The target is a ubiquitin-like protein from Glarea lozoyensis.

Target sequence: MSDNEMSPEEEKPKIDNTILIRLKNQSAQESTFKIKPTTLFEKIINAYAKMHGKKVDTFRFFFDGHRLQATDTPKSLEMADGDLVDVFLEQTGGGC

Starting antibody Fv, numbered sequentially along each chain: VH: EVQLLESGGGLVQPGGSLRLSCAASGFTFSDYAMAWVRQAPGKGLEWVSLLNDEEALTYYADSVKGRFTISRDNSKNTLFLQMNRLRVEDTAVYFCVRGHPEYYSVIDLWGRGTLVTVSS VL: DIQMTQSPSTLSASVGDRVTMTCRASQTFDIIVAWYQQKPGKAPKLLIYQNSNLASGIPSRFSGSGSGTEFTLTISSLQPDDVATYYCQQGSYTITFGLGTKVEIK

Co-folded model of the target and the binder:
């Protein structure tokens, strides 16, 4: 076929390169975050803190029993669509 | 003038669908988390859904999860709520609302509301 | 779910009175609260956020206080324009509103 998909009205389906990540806190409340596999987890951490009216360092996030860092990505953690991240308060007393 | 203007409300039978729209003007729409809050006739306020970005944090109340979908088109300054499998309990005035830039759940701007009536 | 209990459900007072109303969360401390004013037939308006911060354009007779699970909205000198229903709202762990306190002039 000589059609090389060069038409201006190309209707090739766009691949949605995002996954849904479920964030569940200790009260079993869930939020959903739609994110590209290459996006830093920092984006999730910041948005979650703002949603809850808290400072960015208020929460810790766990996937597969491991604490997530702001520099992690869904790709580096090998996350799949619908994966669950557990969210806990960072209450360590006077630590901040 | 800073404002939010909802549309798309109306009368629908149980099990039906509606799509609400909210036109935003007078501010940089893409900088803000946006949400829907509803108020049943003669009742208090109930948070429905929140969206901070086109591809970012989304929240749904348990009562609407799986049935409602929030979305936005930043190029058109428009927020949407797709409501499927509607129930009589979804009857309410639906407000389009803007979140505070630092605290998304704090509402610093409200639309006028659009009435959704779910009745057989 | 965190339930927000507002009291009283209705408050009648005279112009010039100091009025207070409360909002109590059902089970967690360190709740962060916002307060809204709604007049009949109108959309709500933000009064107070982050427990005690006065929103832009709101008269200084409104103030918020509290921490933990109990929060208070105070109107230092009630004005006729303050007749409304007042809602508290928390968004720290879920997003929920109280049922409101209706303020009337007697």
């Amino acid at each position: 076929m000589s059609d090389n998909e060069m038409s201006p009205e190309e209707e090739k389906p766009k691949i949605d390169n995002t996954i849904l990540i479920r964030l569940k806190n200790q009260s079993a409340q869930e939020s959903t975050f739609k994110i590209k596999p290459t996006t830093l987890f920092e984006k999730i951490i910041n948005a979650y803190a703002k949603m809850h009216g808290k400072k960015v360092d208020t929460f810790r996030f766990f996937f597969d029993g491991h604490r997530l860092q702001a520099t992690d990505t869904p790709k580096s953690l090998e996350m799949a669509d619908g994966d669950l991240v557990d969210v806990f308060l960072e209450q360590t007393g006077g630590g901040c | 003038e800073v404002q939010l203007l909802e549309s798309g409300g109306g009368l629908v039978q149980p099990g039906g669908s509606l799509r609400l729209s909210c036109a935003a003007s007078g501010f940089t729409f893409s900088d803000y988390a946006m949400a829907w809050v509803r108020q049943a006739p003669g009742k208090g306020l109930e948070w429905v859904s929140l969206l901070n970005d086109e591809e970012a944090l989304t929240y749904y109340a348990d009562s609407v999860k799986g049935r409602f979908t929030i979305s936005r088109d930043n190029s058109k300054n428009t927020l949407f709520l797709q409501m499927n499998r509607l129930r009589v309990e979804d009857t309410a005035v639906y407000f389009c609302v803007r979140g505070h830039p630092e605290y998304y759940s704090v509402i610093d701007l409200w639309g006028r509301g659009t009435l959704v009536t779910v009745s057989s | 779910d965190i339930q927000m209990t507002q009291s009283p459900s209705t408050l009648s007072a005279s112009v010039g009175d100091r009025v207070t109303m409360t909002c109590r969360a059902s089970q967690t401390f360190d709740i962060i609260v916002a307060w809204y004013q709604q007049k009949p037939g109108k959309a709500p308006k933000l009064l107070i956020y982050q427990n005690s911060n006065l929103a832009s354009g709101i008269p200084s007779r409104f103030s918020g206080s509290g921490s933990g699970t109990e929060f208070t909205l105070t109107i230092s000198s009630l004005q006729p324009d303050d007749v409304a229903t007042y809602y508290c709202q928390q968004g720290s762990y879920t997003i929920t509103f109280g049922l409101g306190t209706k303020v009337e002039i007697k």

All structures and binding outcomes described here come from computation rather than experiment.

## Step 1: VH L57P

VH L57, in CDR-H2, rests against target F33 and M51. With L57P, predicted affinity falls sharply, and the starting design remains the parent.

The variant cannot be placed reliably on the target. Proline probably fills less of this hydrophobic patch, and its rigid ring may distort the flanking VH A56 and T58, which form backbone hydrogen bonds with target K34 and T32.

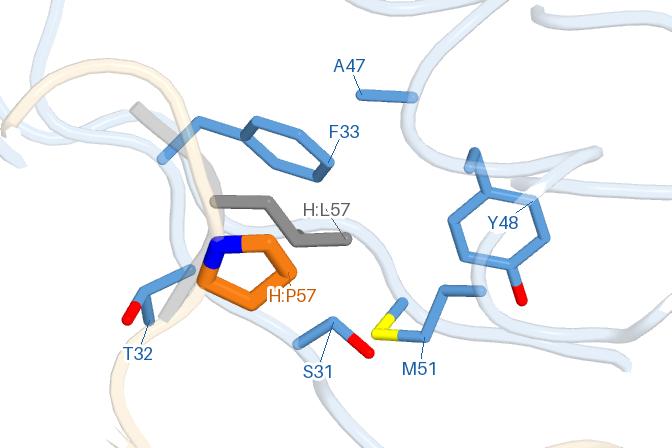
VH L57P, with the old side chain in gray, the new one in orange and target residues, including F33, A47 and M51, in blue. Dashes in these pictures mark polar contacts in a single prediction; the text counts only contacts that most of the models share.

## Step 2: VH D53Y

VH D53, also in CDR-H2, only grazes target K43. Grafting D53Y onto the parent loosens its predicted grip, so the mutation is dropped.

The tyrosine finds no lasting contact. Opposite charges attract even without close contact, so the swap may give up a useful pull on the lysine for nothing in return.

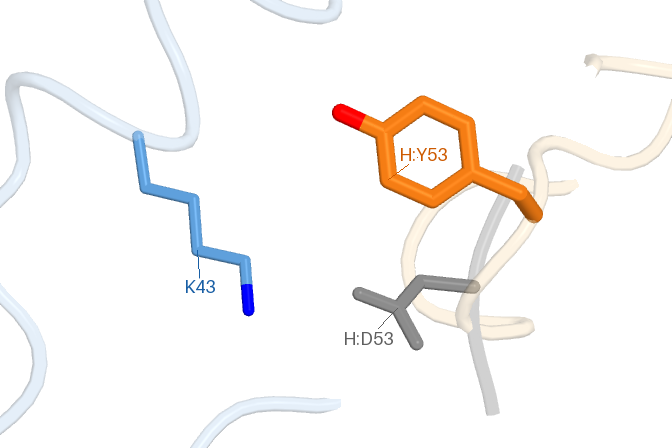
VH D53Y beside target K43.

## Step 3: VL F29R and Y93R

VL F29, in CDR-L1, has no stable target contact here, while VL Y93, in CDR-L3, hydrogen-bonds through its backbone to target N25. With arginine at both positions, expected affinity is greatly diminished, and the parent stays.

No dependable binding pose emerges. Two new positive charges may suit this lysine-bearing surface poorly, or the lost rings may have supported the loops. Neither mutation can be blamed separately.

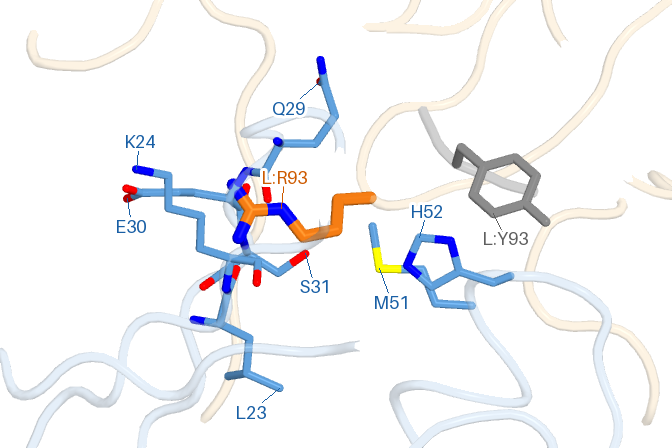
VL Y93R laid onto the parent's pose, near target K24, Q29, M51 and H52.

## Step 4: VL I95L

VL I95, in CDR-L3, just reaches target M51. With I95L, modelled affinity improves, and this variant becomes the parent.

The leucine settles against target M51, and its backbone hydrogen-bonds to target Q29. The two side chains are the same size, but leucine branches farther from the backbone, which seems to fit the methionine better.

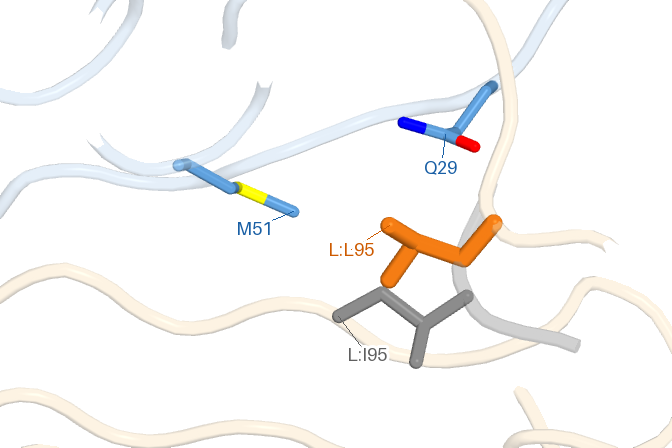
VL I95L with target Q29 and M51.

## Step 5: VL L95D

L95D replaces the new VL leucine, which contacts target M51 and Q29. The mutation weakens the parent's predicted hold, so leucine is kept.

Aspartate merely brushes target Q29, and the backbone hydrogen bonds from VL G91 to target H52 and from VL Y93 to target N25 disappear. A charged group is probably a poor partner for methionine, and the mismatch appears to unsettle the loop.

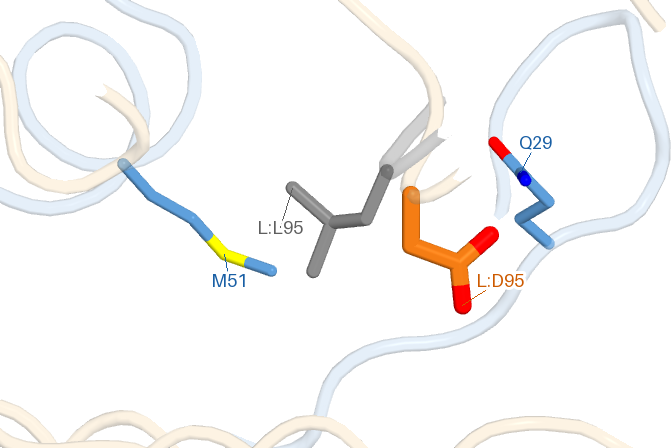
VL L95D with target Q29 and M51.

## Step 6: VH E102D and VL G91T

VH E102, in CDR-H3, lightly touches target K50, and VL G91, in CDR-L3, makes a backbone hydrogen bond to target H52. With E102D and G91T together, computed affinity rises above the parent's, and both are carried forward.

VH D102 still only skims target K50. VL T91 keeps the backbone bond, lies against target H52 and adds a side-chain hydrogen bond to that residue's backbone. These contacts offer a plausible explanation, but neither mutation is tested alone.

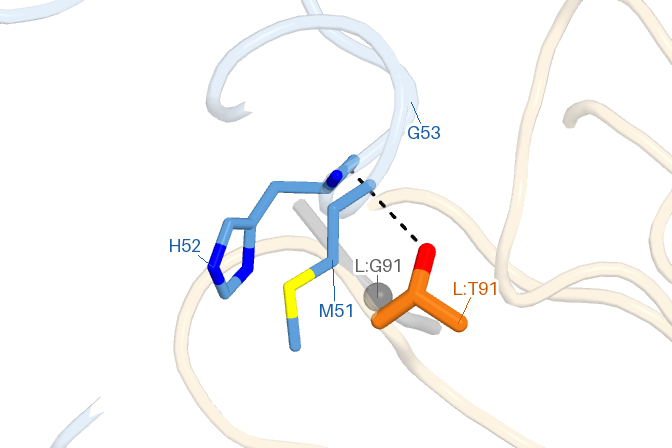
VL G91T near target M51, H52 and G53.

## Step 7: VH A56I

VH A56, in CDR-H2, pairs its backbone with that of target K34. With A56I, predicted affinity improves greatly, giving a new parent.

Isoleucine preserves the pairing and nestles against target F33, I35 and K43. Elsewhere, VH E54 gains a salt bridge with target K43, and the backbone of VH P101 bonds to target K50. The larger side chain probably covers hydrophobic surface that alanine cannot reach, and its beta-branched shape generally suits strand-like pairing.

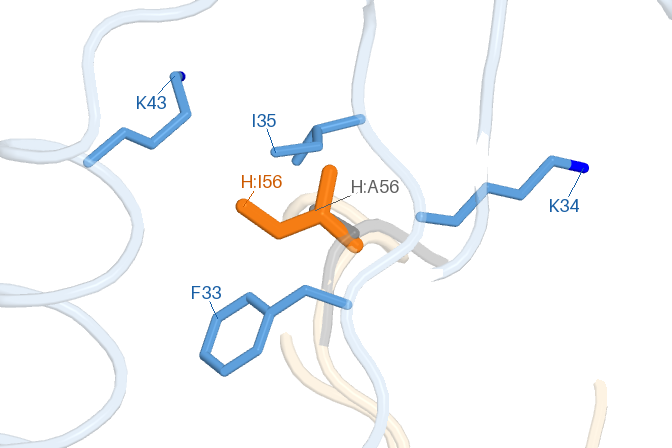
VH A56I among target F33, K34, I35 and K43.

## Step 8: VL F29D

In the current parent, VL F29 leans on target L89. Introducing F29D leaves the modelled grip about the same, and the mutation is not adopted.

Aspartate makes no persistent contact, so the ring's packing seems to contribute little. Losing this phenylalanine is therefore unlikely to explain step 3 by itself.

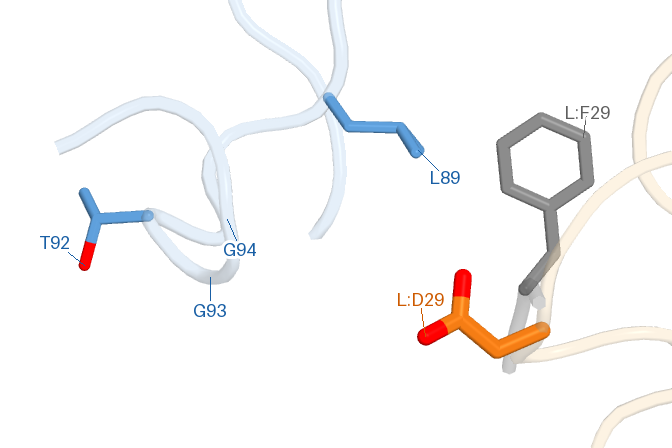
VL F29D near target L89 and T92.

## Step 9: VH I56K

VH I56 sits against target F33, I35 and K43 and pairs with the backbone of target K34. With I56K, expected affinity drops far below the parent's, so isoleucine stays.

The pose shifts, leaving the lysine in only glancing contact with target T32, F33 and K34. Hydrogen bonds from VH P101, VL Q50 and VL T91 to the target are lost. A positive charge on a hydrophobic patch, beside target K43, is the likely cause.

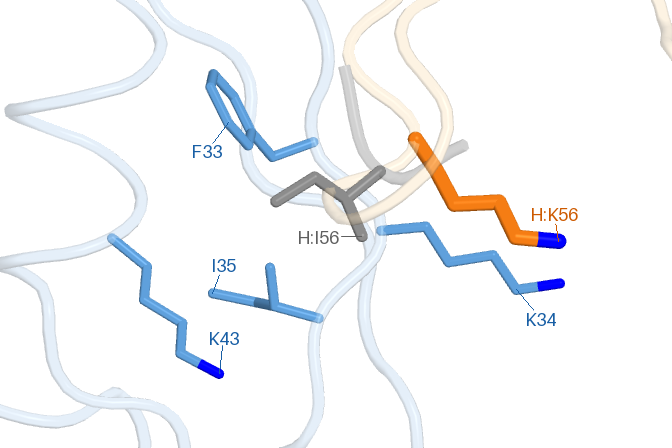
VH I56K with target F33, K34, I35 and K43.

## Step 10: VH Y104W

VH Y104, in CDR-H3, covers A47, K50 and M51 on the target's helix and shares a backbone hydrogen bond with K50. With Y104W, predicted affinity is roughly maintained, and the parent keeps tyrosine.

Tryptophan makes the same contacts. VL S92 gains packing against target K54, while VH P101 loses its bond to target K50. Either ring apparently covers this surface adequately.

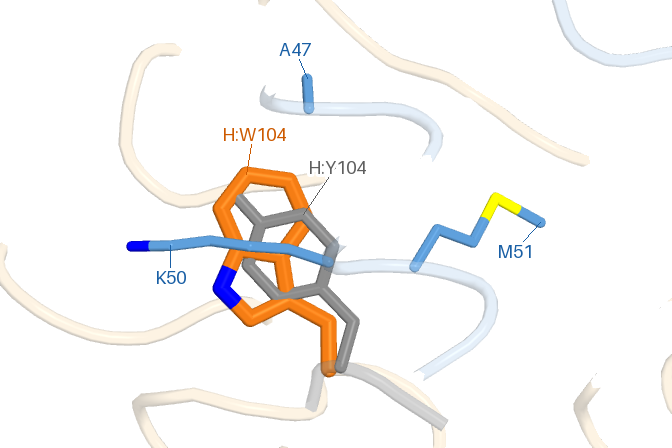
VH Y104W against target A47, K50 and M51.

## Step 11: VH Y32F and VL F29D

VH Y32, in CDR-H1, has no regular contact with the target, while VL F29 meets target L89. Grafting Y32F and F29D onto the parent leaves its computed hold essentially unchanged, and neither is kept.

Neither new residue engages the target steadily, and VL Q50 loses its hydrogen bond to the backbone of target G53. As in step 8, the VL ring appears dispensable.

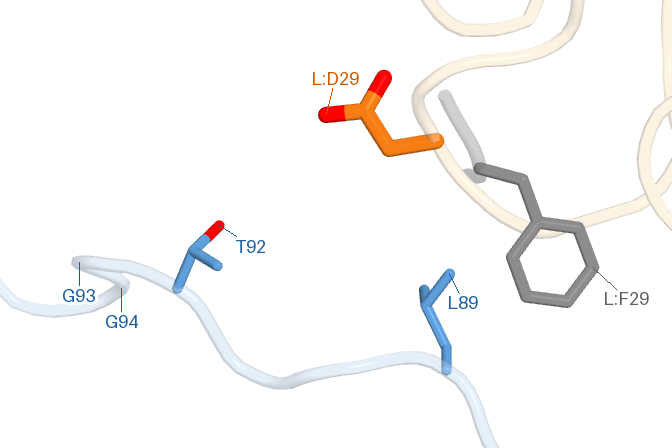
VL F29D, one of the paired mutations, near target L89 and T92.

## Step 12: VH E54D

VH E54, in CDR-H2, forms a salt bridge with target K43. With E54D, modelled affinity stays near the parent's, and glutamate remains.

The shorter aspartate makes the same bridge, probably because the flexible lysine can reach either acid.

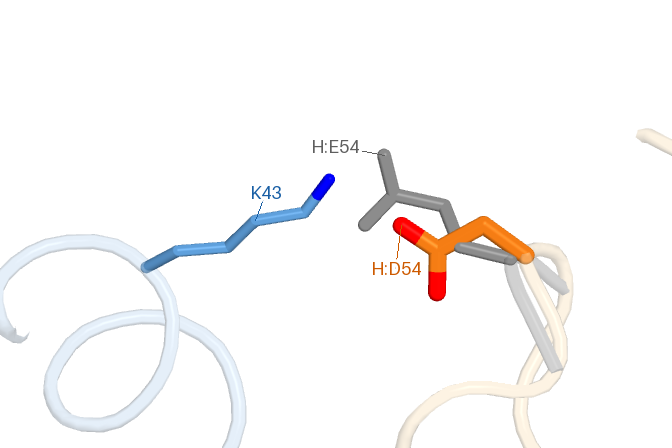
VH E54D beside target K43.

## Step 13: VL T28P and S92G

VL T28, in CDR-L1, lacks a stable target contact, and VL S92, in CDR-L3, bonds through its backbone to target H52. With T28P and S92G, predicted affinity is about level, so the parent stands.

The proline has no steady partner, and the glycine only grazes target H52 and K54. VL T91 loses its packing and side-chain bond with target H52, while VL Y93 gains packing against target N25 and S27 and a bond to the backbone of target Q26. These changes may offset each other.

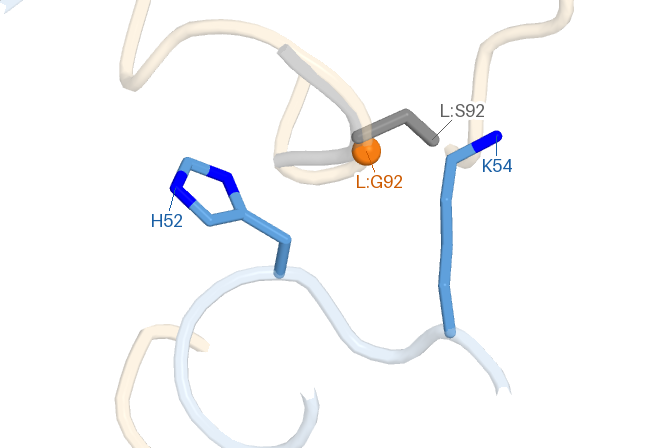
VL S92G with target H52 and K54.

## Step 14: VL T28N

T28N changes only VL T28, which makes no lasting target contact. Adding it to the parent leaves the expected grip much as it is, and it is set aside.

Asparagine also finds no steady partner. VL T91 and Y93 change contacts as in step 13, and VL Q50 loses its bond to target G53. Since the rearrangement recurs without S92G, CDR-L3 may have two similarly favorable ways to sit.

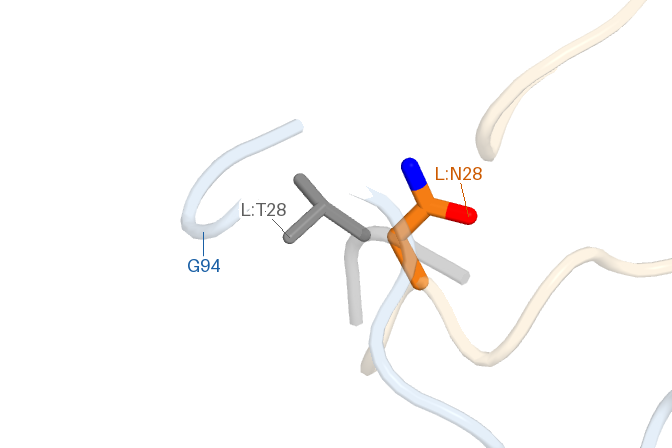
VL T28N with target G94.

## Step 15: VH L57D and Y104N

VH L57 now contacts target F33, A47 and M51, and VH Y104 lies over target A47, K50 and M51. With L57D and Y104N, predicted affinity is far lower than the parent's, and both are discarded.

The variant has no reliable pose. Small polar side chains probably strip the hydrophobic cover from around target M51, though the two effects cannot be separated.

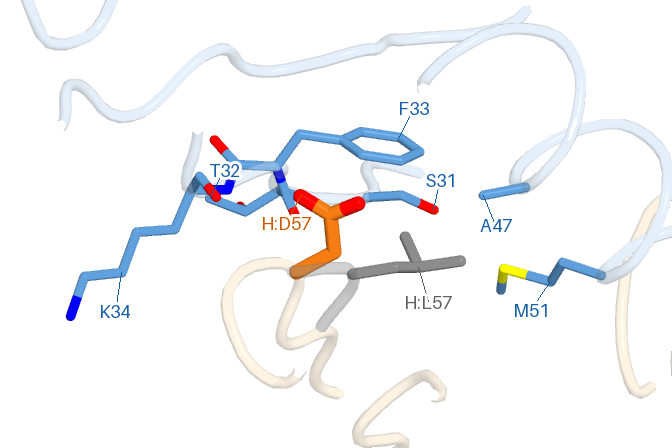
VH L57D laid onto the parent's pose, near target F33, A47 and M51.

## The resulting design

The best design is the parent made in step 7, carrying VH A56I and E102D with VL G91T and I95L. It is predicted to bind far better than the starting design, with a confidently modelled interface.

Final sequence: VH: EVQLLESGGGLVQPGGSLRLSCAASGFTFSDYAMAWVRQAPGKGLEWVSLLNDEEILTYYADSVKGRFTISRDNSKNTLFLQMNRLRVEDTAVYFCVRGHPDYYSVIDLWGRGTLVTVSS VL: DIQMTQSPSTLSASVGDRVTMTCRASQTFDIIVAWYQQKPGKAPKLLIYQNSNLASGIPSRFSGSGSGTEFTLTISSLQPDDVATYYCQQTSYTLTFGLGTKVEIK

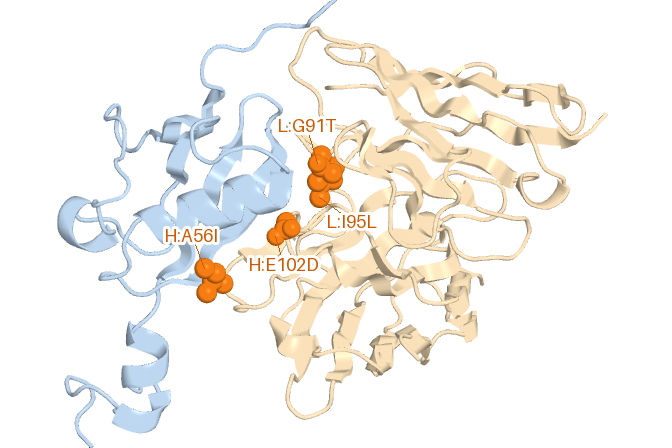
The whole final complex, with the target in pale blue, the binder in pale orange and side chains that differ from the start as orange spheres.

The predictions favor hydrophobic cover over target F33, I35, A47 and M51: isoleucine at VH 56, leucine at VH 57 and VL 95, and tyrosine or tryptophan at VH 104. Around this core, they favor preserving the backbone pairing of CDR-H2 with target T32 and K34, and keeping aspartate at VH 53 and either acid at VH 54 near target K43. Threonine at VL 91 fits against target H52, although its benefit is seen only alongside VH E102D.

VL 28 and 29 tolerate some substitutions without a predicted gain. The changes to avoid are lysine at VH 56, proline at VH 57 and aspartate at VL 95, along with paired small polar residues at VH 57 and 104 or paired arginines at VL 29 and 93.